# Reading a minibinder's interface with a DjlA domain protein

The binder covers a mostly helical surface where nonpolar side chains mingle with polar and charged ones. That surface belongs to a co-chaperone DjlA N-terminal domain-containing protein from unclassified Candidatus Arthromitus. The 90-residue binder has three helices and meets it with the first and third.

Target sequence: MFLSLFTDRERDLFYTLSLHLIESDGIITGEEKTMLEGFKLESGRKLERIHGTPNEIISELSLSSDKIKNCILLELIYVALSDNNYTENERSIISKVVSEFDICDSKFREIFDWVTNLKGMYSKILELVNVR

Starting binder: MSKEKWRELRDFLIEQLEKEIKEIESRFPGSSDSNVKKILKKLKKLKKEVIKEFEKLKDKKSEKEMLDEVLEILDKIEESYEELLEILER

Predicted starting complex, target first:
């Protein structure tokens, strides 16, 4: 969605954090693989996994502008909700992002509600395209 | 894809656009902020475009062409949210 707004470093950091979210559930789904390929296409460049813990990645991303941090949070929530399963591990990572980005609860809720609606739009399209 | 399924998707997109417009109007009631007005104008225009695309279904456009148009509509909805995030960034 918004990866074109990120610097190359921000894209790689976001990609790495997305992998941590996906790997926290143990099994990468087909939906998650499709989403990762979309990130690579949208970026127009090879995305690289950055060495570091989730906390180190989050701390570096927290130095970005407020606009970029809001967009990163939005994209990460989309990653976390991609398989209709918002796990405790994913919630823990998202909570650290919200805290480190200094995003207030009302803004987090707005972004979360928007992502839920967007996911519903894509799910509806897939349902209608998938003719049996 | 059946015409009924395309109409169902069209009605769903219209509903989502109306919901987004209503939420922005509720959050910024009576706002004269030019950026908010621009976003609302773009969403209302997009809603009218979605309605017109239903008329093209009557002309039996290909499934691929209609799917591409639907995906383009979603891209425009995402762009409107990006613009809203810029306003909220303040």
């Amino acid at each position: 969605m918004f990866l074109s707004l990120f610097t190359d470093r921000e894209r790689d950091l976001f990609y790495t954090l997305s992998l941590h979210l996906i790997e926290s559930d143990g099994i990468i789904t087909g939906e998650e693989k499709t989403m990762l390929e979309g990130f690579k296409l949208e970026s127009g460049r090879k995305l690289e996994r950055i060495h570091g813990t989730p906390n180190e990645i989050i701390s570096e991303l927290s130095l970005s502008s407020d606009k970029i941090k809001n967009c990163i949070l939005l994209e990460l929530i989309y990653v976390a909700l991609s398989d209709n399963n918002y796990t405790e591990n994913e919630r823990s990572i998202i909570s650290k992002v919200v805290s480190e980005f200094d995003i207030c609860d009302s803004k987090f809720r707005e972004i979360f509600d928007w992502v839920t609606n967007l996911k519903g739009m894509y799910s509806k399209i897939l349902e209608l395209v998938n003719v049996r | 894809m059946s015409k009924e399924k395309w109409r169902e998707l069209r009605d769903f997109l219209i509903e989502q656009l109306e919901k987004e417009i209503k939420e922005i109007e509720s959050r910024f009631p009576g706002s004269s902020d030019s950026n908010v007005k621009k976003i609302l104008k773009k969403l209302k225009k997009l809603k009218k475009e979605v309605i017109k695309e239903f008329e093209k279904l009557k002309d039996k456009k290909s499934e691929k062409e209609m799917l591409d148009e639907v995906l383009e509509i979603l891209d425009k909805i995402e762009e409107s949210y990006e613009e809203l995030l810029e306003i909220l960034e303040r």

All structures and binding outcomes here are computational estimates, and none has been measured. Each variant is compared with the parent, the best design up to that point.

## 1. L88K/E89D

What happens when the end of helix 3 receives L88K/E89D?

Prediction: A large predicted gain, and this variant becomes the parent. Binder position 88 gives up a backbone hydrogen bond to target K107, while position 89 leaves target D66 and K67 for a spot near the like-charged target E110. These contacts hardly explain the result. Elsewhere, binder E20 gains a hydrogen bond to target W114, which may contribute.

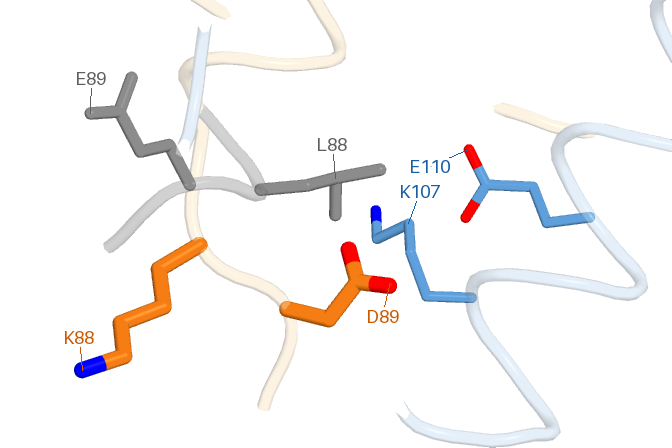
L88K/E89D near target K107 and E110, with the old binder laid onto the new pose, old side chains gray, new ones orange and target residues blue. Throughout, dashed lines are the polar contacts of just the one model drawn; the text counts only contacts that most of the models share.

## 2. K5R

Does it matter which positive side chain sits early in helix 1, as in K5R?

Prediction: The edit is predicted to diminish binding. Arginine touches target V131 just as lysine does, but two distant hydrogen bonds disappear: binder E20 to target W114, and binder Y81 to target E110. The bulkier tip may shift the binder.

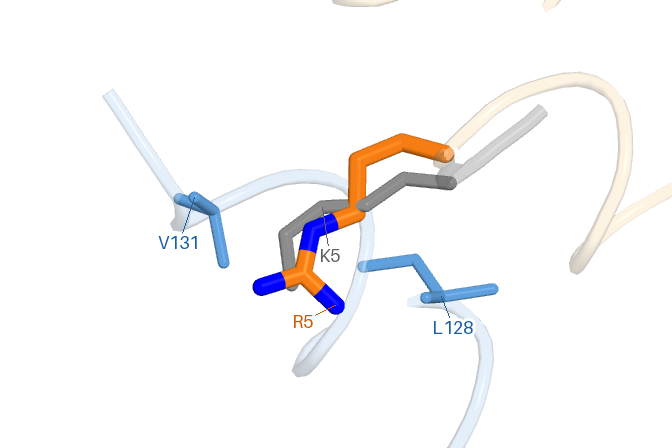
K5R beside target L128 and V131.

## 3. L85F

How does helix 3 respond to the larger, aromatic side chain of L85F?

Prediction: With a large predicted loss. Leucine rests against target N70 and I111; phenylalanine also reaches target F2, C71 and L74. Yet helix 1 loses contacts, including binder E20's hydrogen bond. The rigid ring may be too big to let the rest of the binder settle.

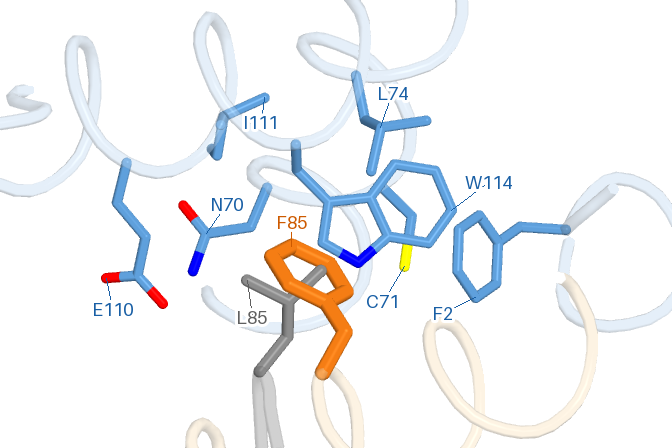
L85F among target F2, N70, C71, L74 and I111.

## 4. Y81F/L85F

What if a hydroxyl is removed one turn away, giving Y81F/L85F?

Prediction: Again the predicted loss is large. Binder F81 stays against target W114 and trades target L74 for M121, but cannot make tyrosine's hydrogen bond to target E110. Binder F85 spreads as before, and L85F alone already costs heavily.

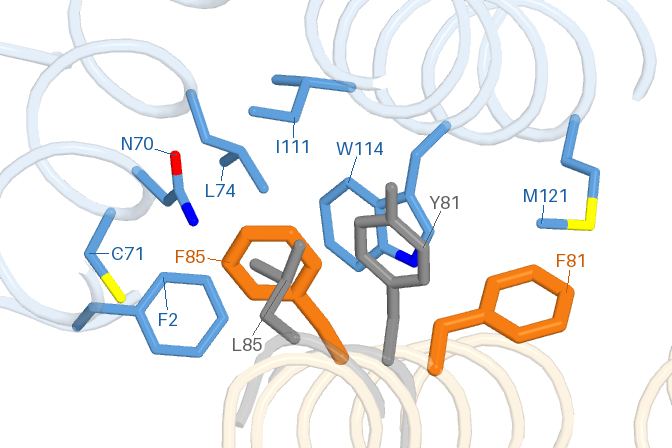
Y81F/L85F with target F2, L74, I111, W114 and M121.

## 5. Q16N

What comes of shortening an amide in helix 1 with Q16N?

Prediction: Predicted binding is essentially unchanged, so the parent stays. Asparagine keeps glutamine's contact with target M121 and adds a hydrogen bond to target N117. Such a bond may bring little when it merely replaces bonds to water.

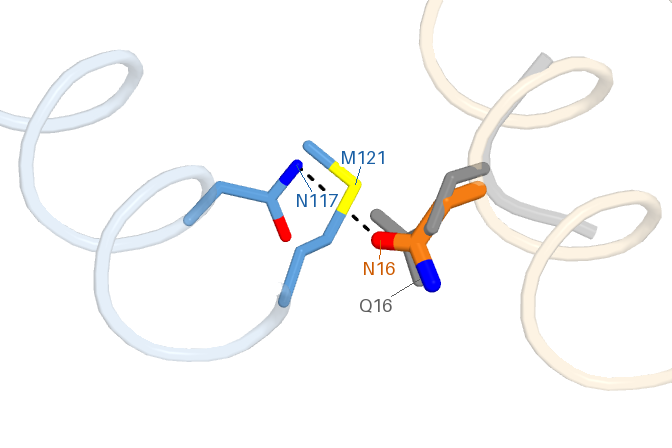
Q16N next to target N117 and M121.

## 6. K37I/V70A

How does K37I/V70A fare, with one edit in helix 2 and one in helix 3?

Prediction: The pair is predicted to boost binding and is carried forward. Binder position 37 has no lasting contact with the target in either form. Binder A70 still touches target I125, and binder L13 now joins it. A smaller side chain may let the helices nestle closer, but neither edit is tested alone.

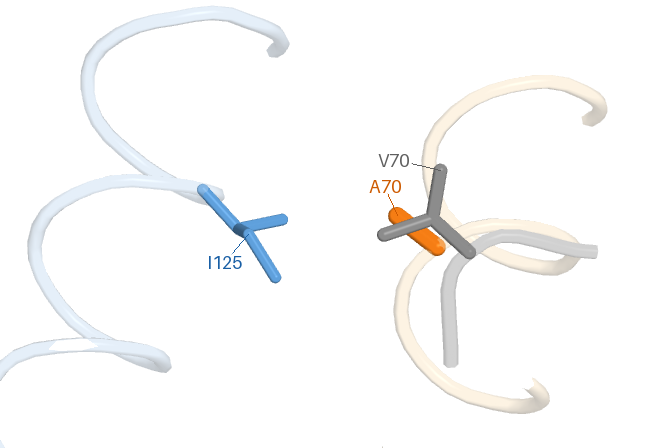
V70A against target I125.

## 7. K5R/L85F

On this new parent, what does K5R/L85F do?

Prediction: It brings a large predicted loss. Binder K5 only grazes target L128, whereas R5 hydrogen-bonds to the backbone of target E127. Binder F85 swaps target I111 for F2, N70 and L74, and the hydrogen bonds to target W114 and Y122 vanish. Crowding at position 85 is again plausible.

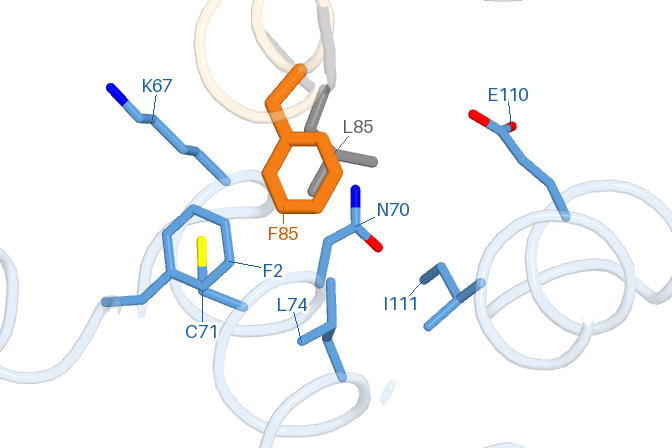
L85F near target F2, N70, L74 and I111.

## 8. Y81V/E86K

What follows from shrinking one side chain and reversing another's charge in helix 3, with Y81V/E86K?

Prediction: Binding is predicted to diminish sharply, and the binder cannot be placed reliably. In the parent, binder Y81 lies against target L74 and W114 and bonds to target E110, while binder E86 forms a salt bridge with target K67. Valine probably leaves a gap, and lysine would face a like charge; either could be responsible.

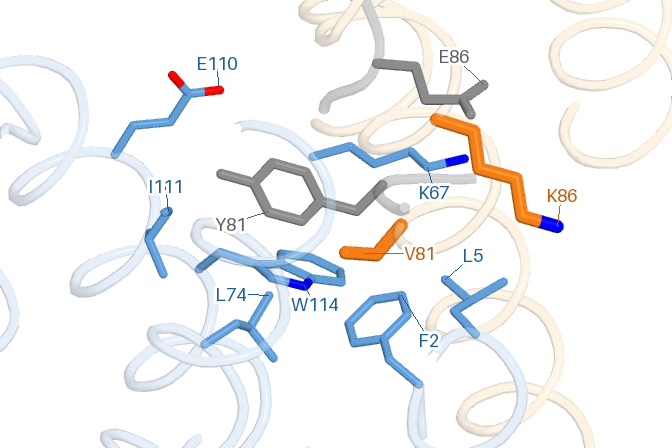
Y81V/E86K with target K67, L74, E110 and W114.

## 9. F12Q/L67F

Suppose helix 1 loses a ring and helix 3 gains one: how does F12Q/L67F do?

Prediction: The predicted loss is large, with no trustworthy arrangement of the complex. The parent's F12 covers target M121, K124 and I125, and its L67 meets target L126 and V129. Polar glutamine likely suits that greasy patch poorly, though the added bulk at binder position 67 could also matter.

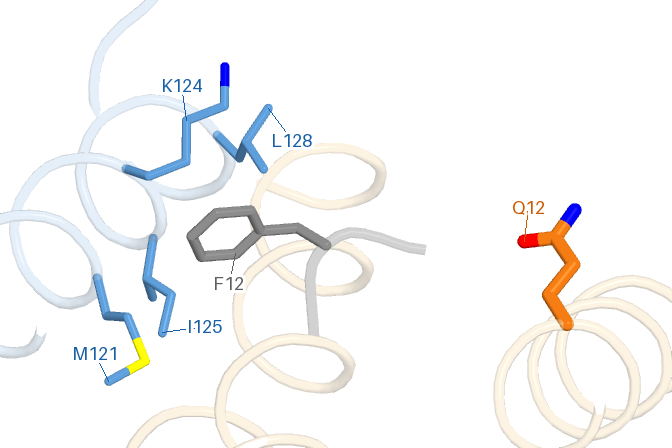
F12Q near target M121, K124 and I125, with the variant laid onto the earlier design's pose.

## 10. R27K/F28Y

What about two conservative edits where helix 1 runs into a loop, R27K/F28Y?

Prediction: No appreciable change is predicted, and the parent is kept. Like arginine, binder K27 pairs with target E110 while sitting near the positive target K107. Neither ring at binder position 28 engages the target steadily, so the interface chemistry is much the same.

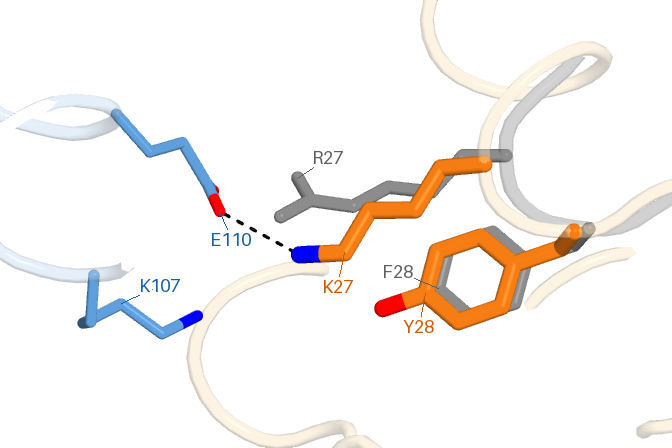
R27K/F28Y with target K107 and E110.

## 11. E8V/Y81E

What is the effect of E8V/Y81E, which takes an acid from helix 1 and puts one in helix 3?

Prediction: A large predicted loss, leaving the binder's position uncertain. The parent's E8 leans on target L128. Glutamate at binder position 81 would remove the ring from target L74 and W114 and bring negative charge toward target E110. That seems the likelier cause, although the edits are not separated.

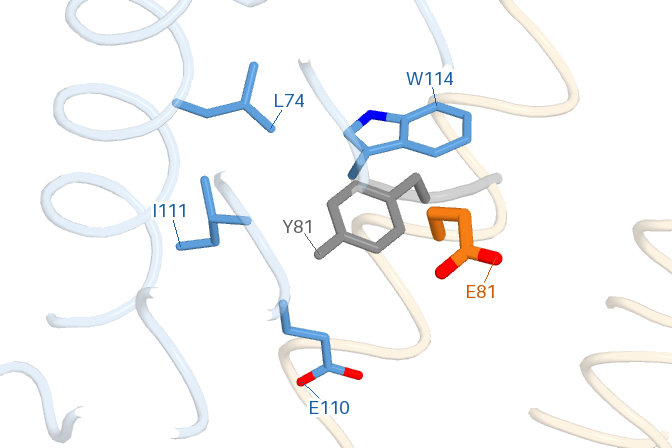
Y81E near target L74, E110 and W114.

## 12. L9F/E86Q

How do a ring in helix 1 and a neutral amide in helix 3 work together in L9F/E86Q?

Prediction: They are predicted to diminish binding. Binder L9 touches target I125 and L128, but F9 retains only L128. Binder Q86 stays beside target K67 without the charge for a salt bridge. Poorer packing, lost attraction or both may be at work.

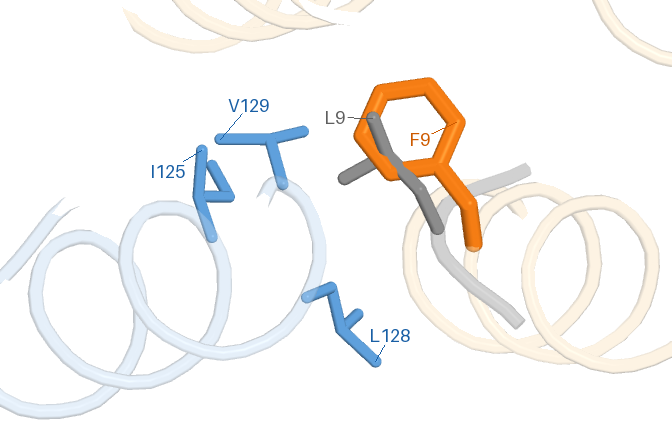
L9F with target I125, L128 and V129.

## 13. D89Y

What happens when D89Y puts an aromatic residue near the binder's C-terminus?

Prediction: A predicted gain makes this variant the parent. Aspartate forms a salt bridge with target K107 but sits close to the negative target E110. Tyrosine lies against that lysine and hydrogen-bonds to the glutamate, apparently suiting both neighbours. Binder E20 and I77 also gain packing with target W114.

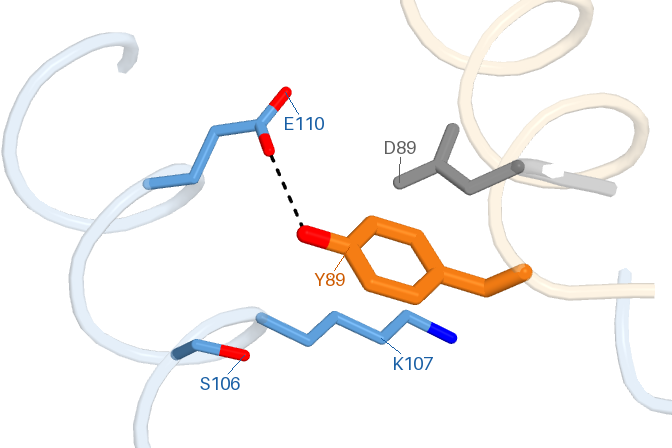
D89Y beside target S106, K107 and E110.

## 14. L67R/Y89Q

How does helix 3 take two more polar side chains, in L67R/Y89Q?

Prediction: Binding is predicted to diminish greatly. Binder R67 keeps leucine's contacts with target L126 and V129 and adds V131, but brings a charge to nonpolar surroundings. Binder Q89 loses tyrosine's hold on target K107 and E110. Both edits could contribute.

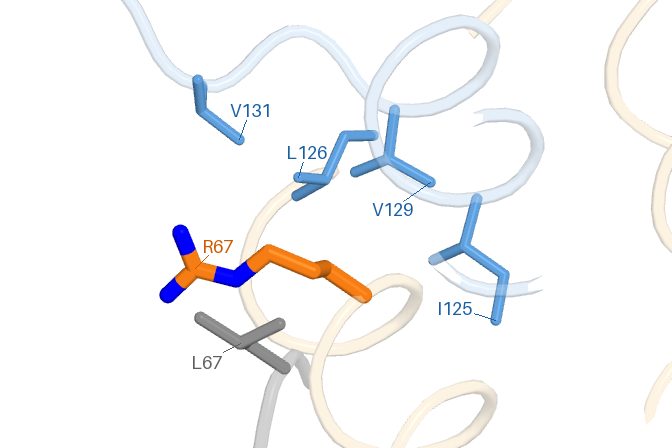
L67R near target L126, V129 and V131.

## 15. E82P

What does a proline do within helix 3, as in E82P?

Prediction: The result is a predicted loss. Binder E82 touches target F2, C71 and L74, forms a salt bridge with target K67 and hydrogen-bonds to target N70. Proline keeps only the F2 and C71 contacts. Lacking a backbone NH, it may also distort the helix.

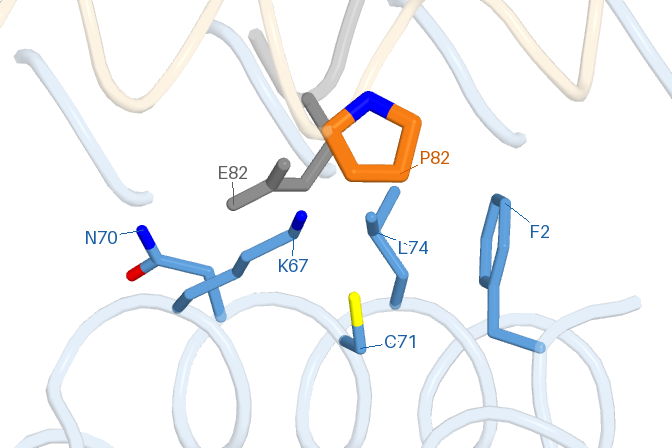
E82P among target F2, K67, N70, C71 and L74.

## 16. K5R/L85F

With tyrosine now at binder position 89, how does K5R/L85F fare?

Prediction: The predicted loss remains large. Binder R5 merely brushes target L128, V129 and N130. Binder F85 extends beyond target I111 to F2, N70, C71 and L74, while binder E20 parts from target W114. Once more, extra local contact seems to come at the expense of overall fit.

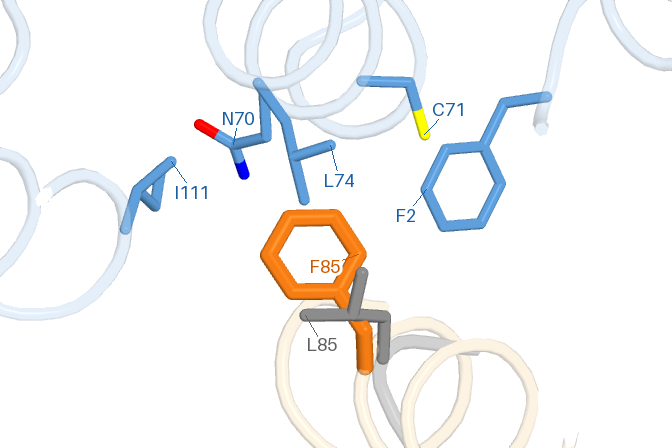
L85F with target F2, N70, C71, L74 and I111, the old binder laid onto the new pose.

## 17. L13I/Y81F

What comes of pairing a leucine isomer in helix 1 with hydroxyl removal in helix 3, in L13I/Y81F?

Prediction: This variant is predicted to diminish binding. Binder position 13 loses its faint contact with target I125. Binder F81 keeps target L74 and W114 and adds I111, but lacks the hydrogen bond to target E110. The hydroxyl may matter, though L13I clouds the comparison.

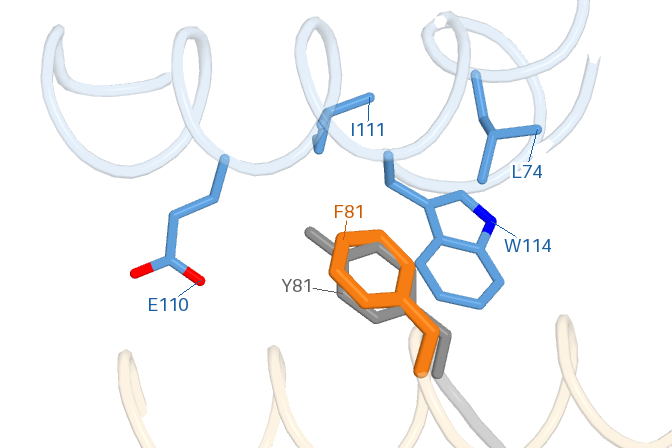
Y81F near target L74, E110, I111 and W114.

## 18. Y81F/E82P

What happens when neighbours in helix 3 change together, in Y81F/E82P?

Prediction: The pair gives a predicted loss. Binder F81 again touches target I111 and forfeits the bond to target E110, while binder P82 drops the polar links to target K67 and N70. E82P is unfavorable by itself, so the share due to Y81F is unclear.

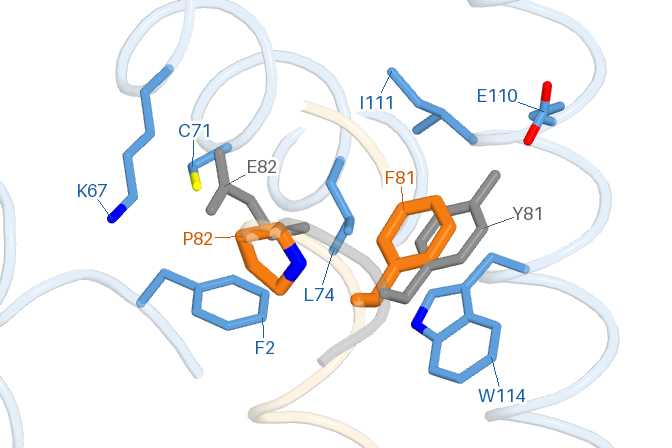
Y81F/E82P with target F2, K67, L74, E110 and W114.

## What this target wants from a binder

The best design is variant 13, carrying K37I/V70A/L88K/E89Y relative to the start. Its predicted gain over the start is large, and its interface is modelled with confidence.

Final binder: MSKEKWRELRDFLIEQLEKEIKEIESRFPGSSDSNVIKILKKLKKLKKEVIKEFEKLKDKKSEKEMLDEALEILDKIEESYEELLEIKYR

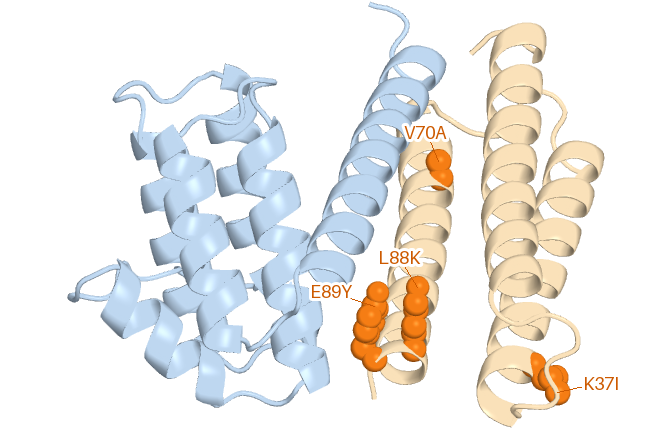
The whole final complex, with the target pale blue, the binder pale orange and side chains that differ from the start as orange spheres.

The predictions favor nonpolar coverage of the target stretch from M121 to V129, supplied by binder L9, F12, L67, A70 and L74. Around target W114 and E110, they favor tyrosine at binder position 81, offering both a ring and a hydroxyl, with E20 bonding to the tryptophan. Much of this evidence comes from paired edits, so individual preferences are tentative.

Single edits support leucine at binder position 85, glutamate at 82, lysine over arginine at 5 and tyrosine over aspartate at 89. The favored charge pattern sets binder E82 and E86 against target K67, and binder R27 and K88 against target E110. Binder position 16 accepts either amide, and 27 appears to accept lysine.

Above all, the predictions argue against phenylalanine at binder position 85, despite its extra contacts. They also discourage proline at 82 and, less directly, removing the rings at 12, 81 and 89 or the negative charge at 86.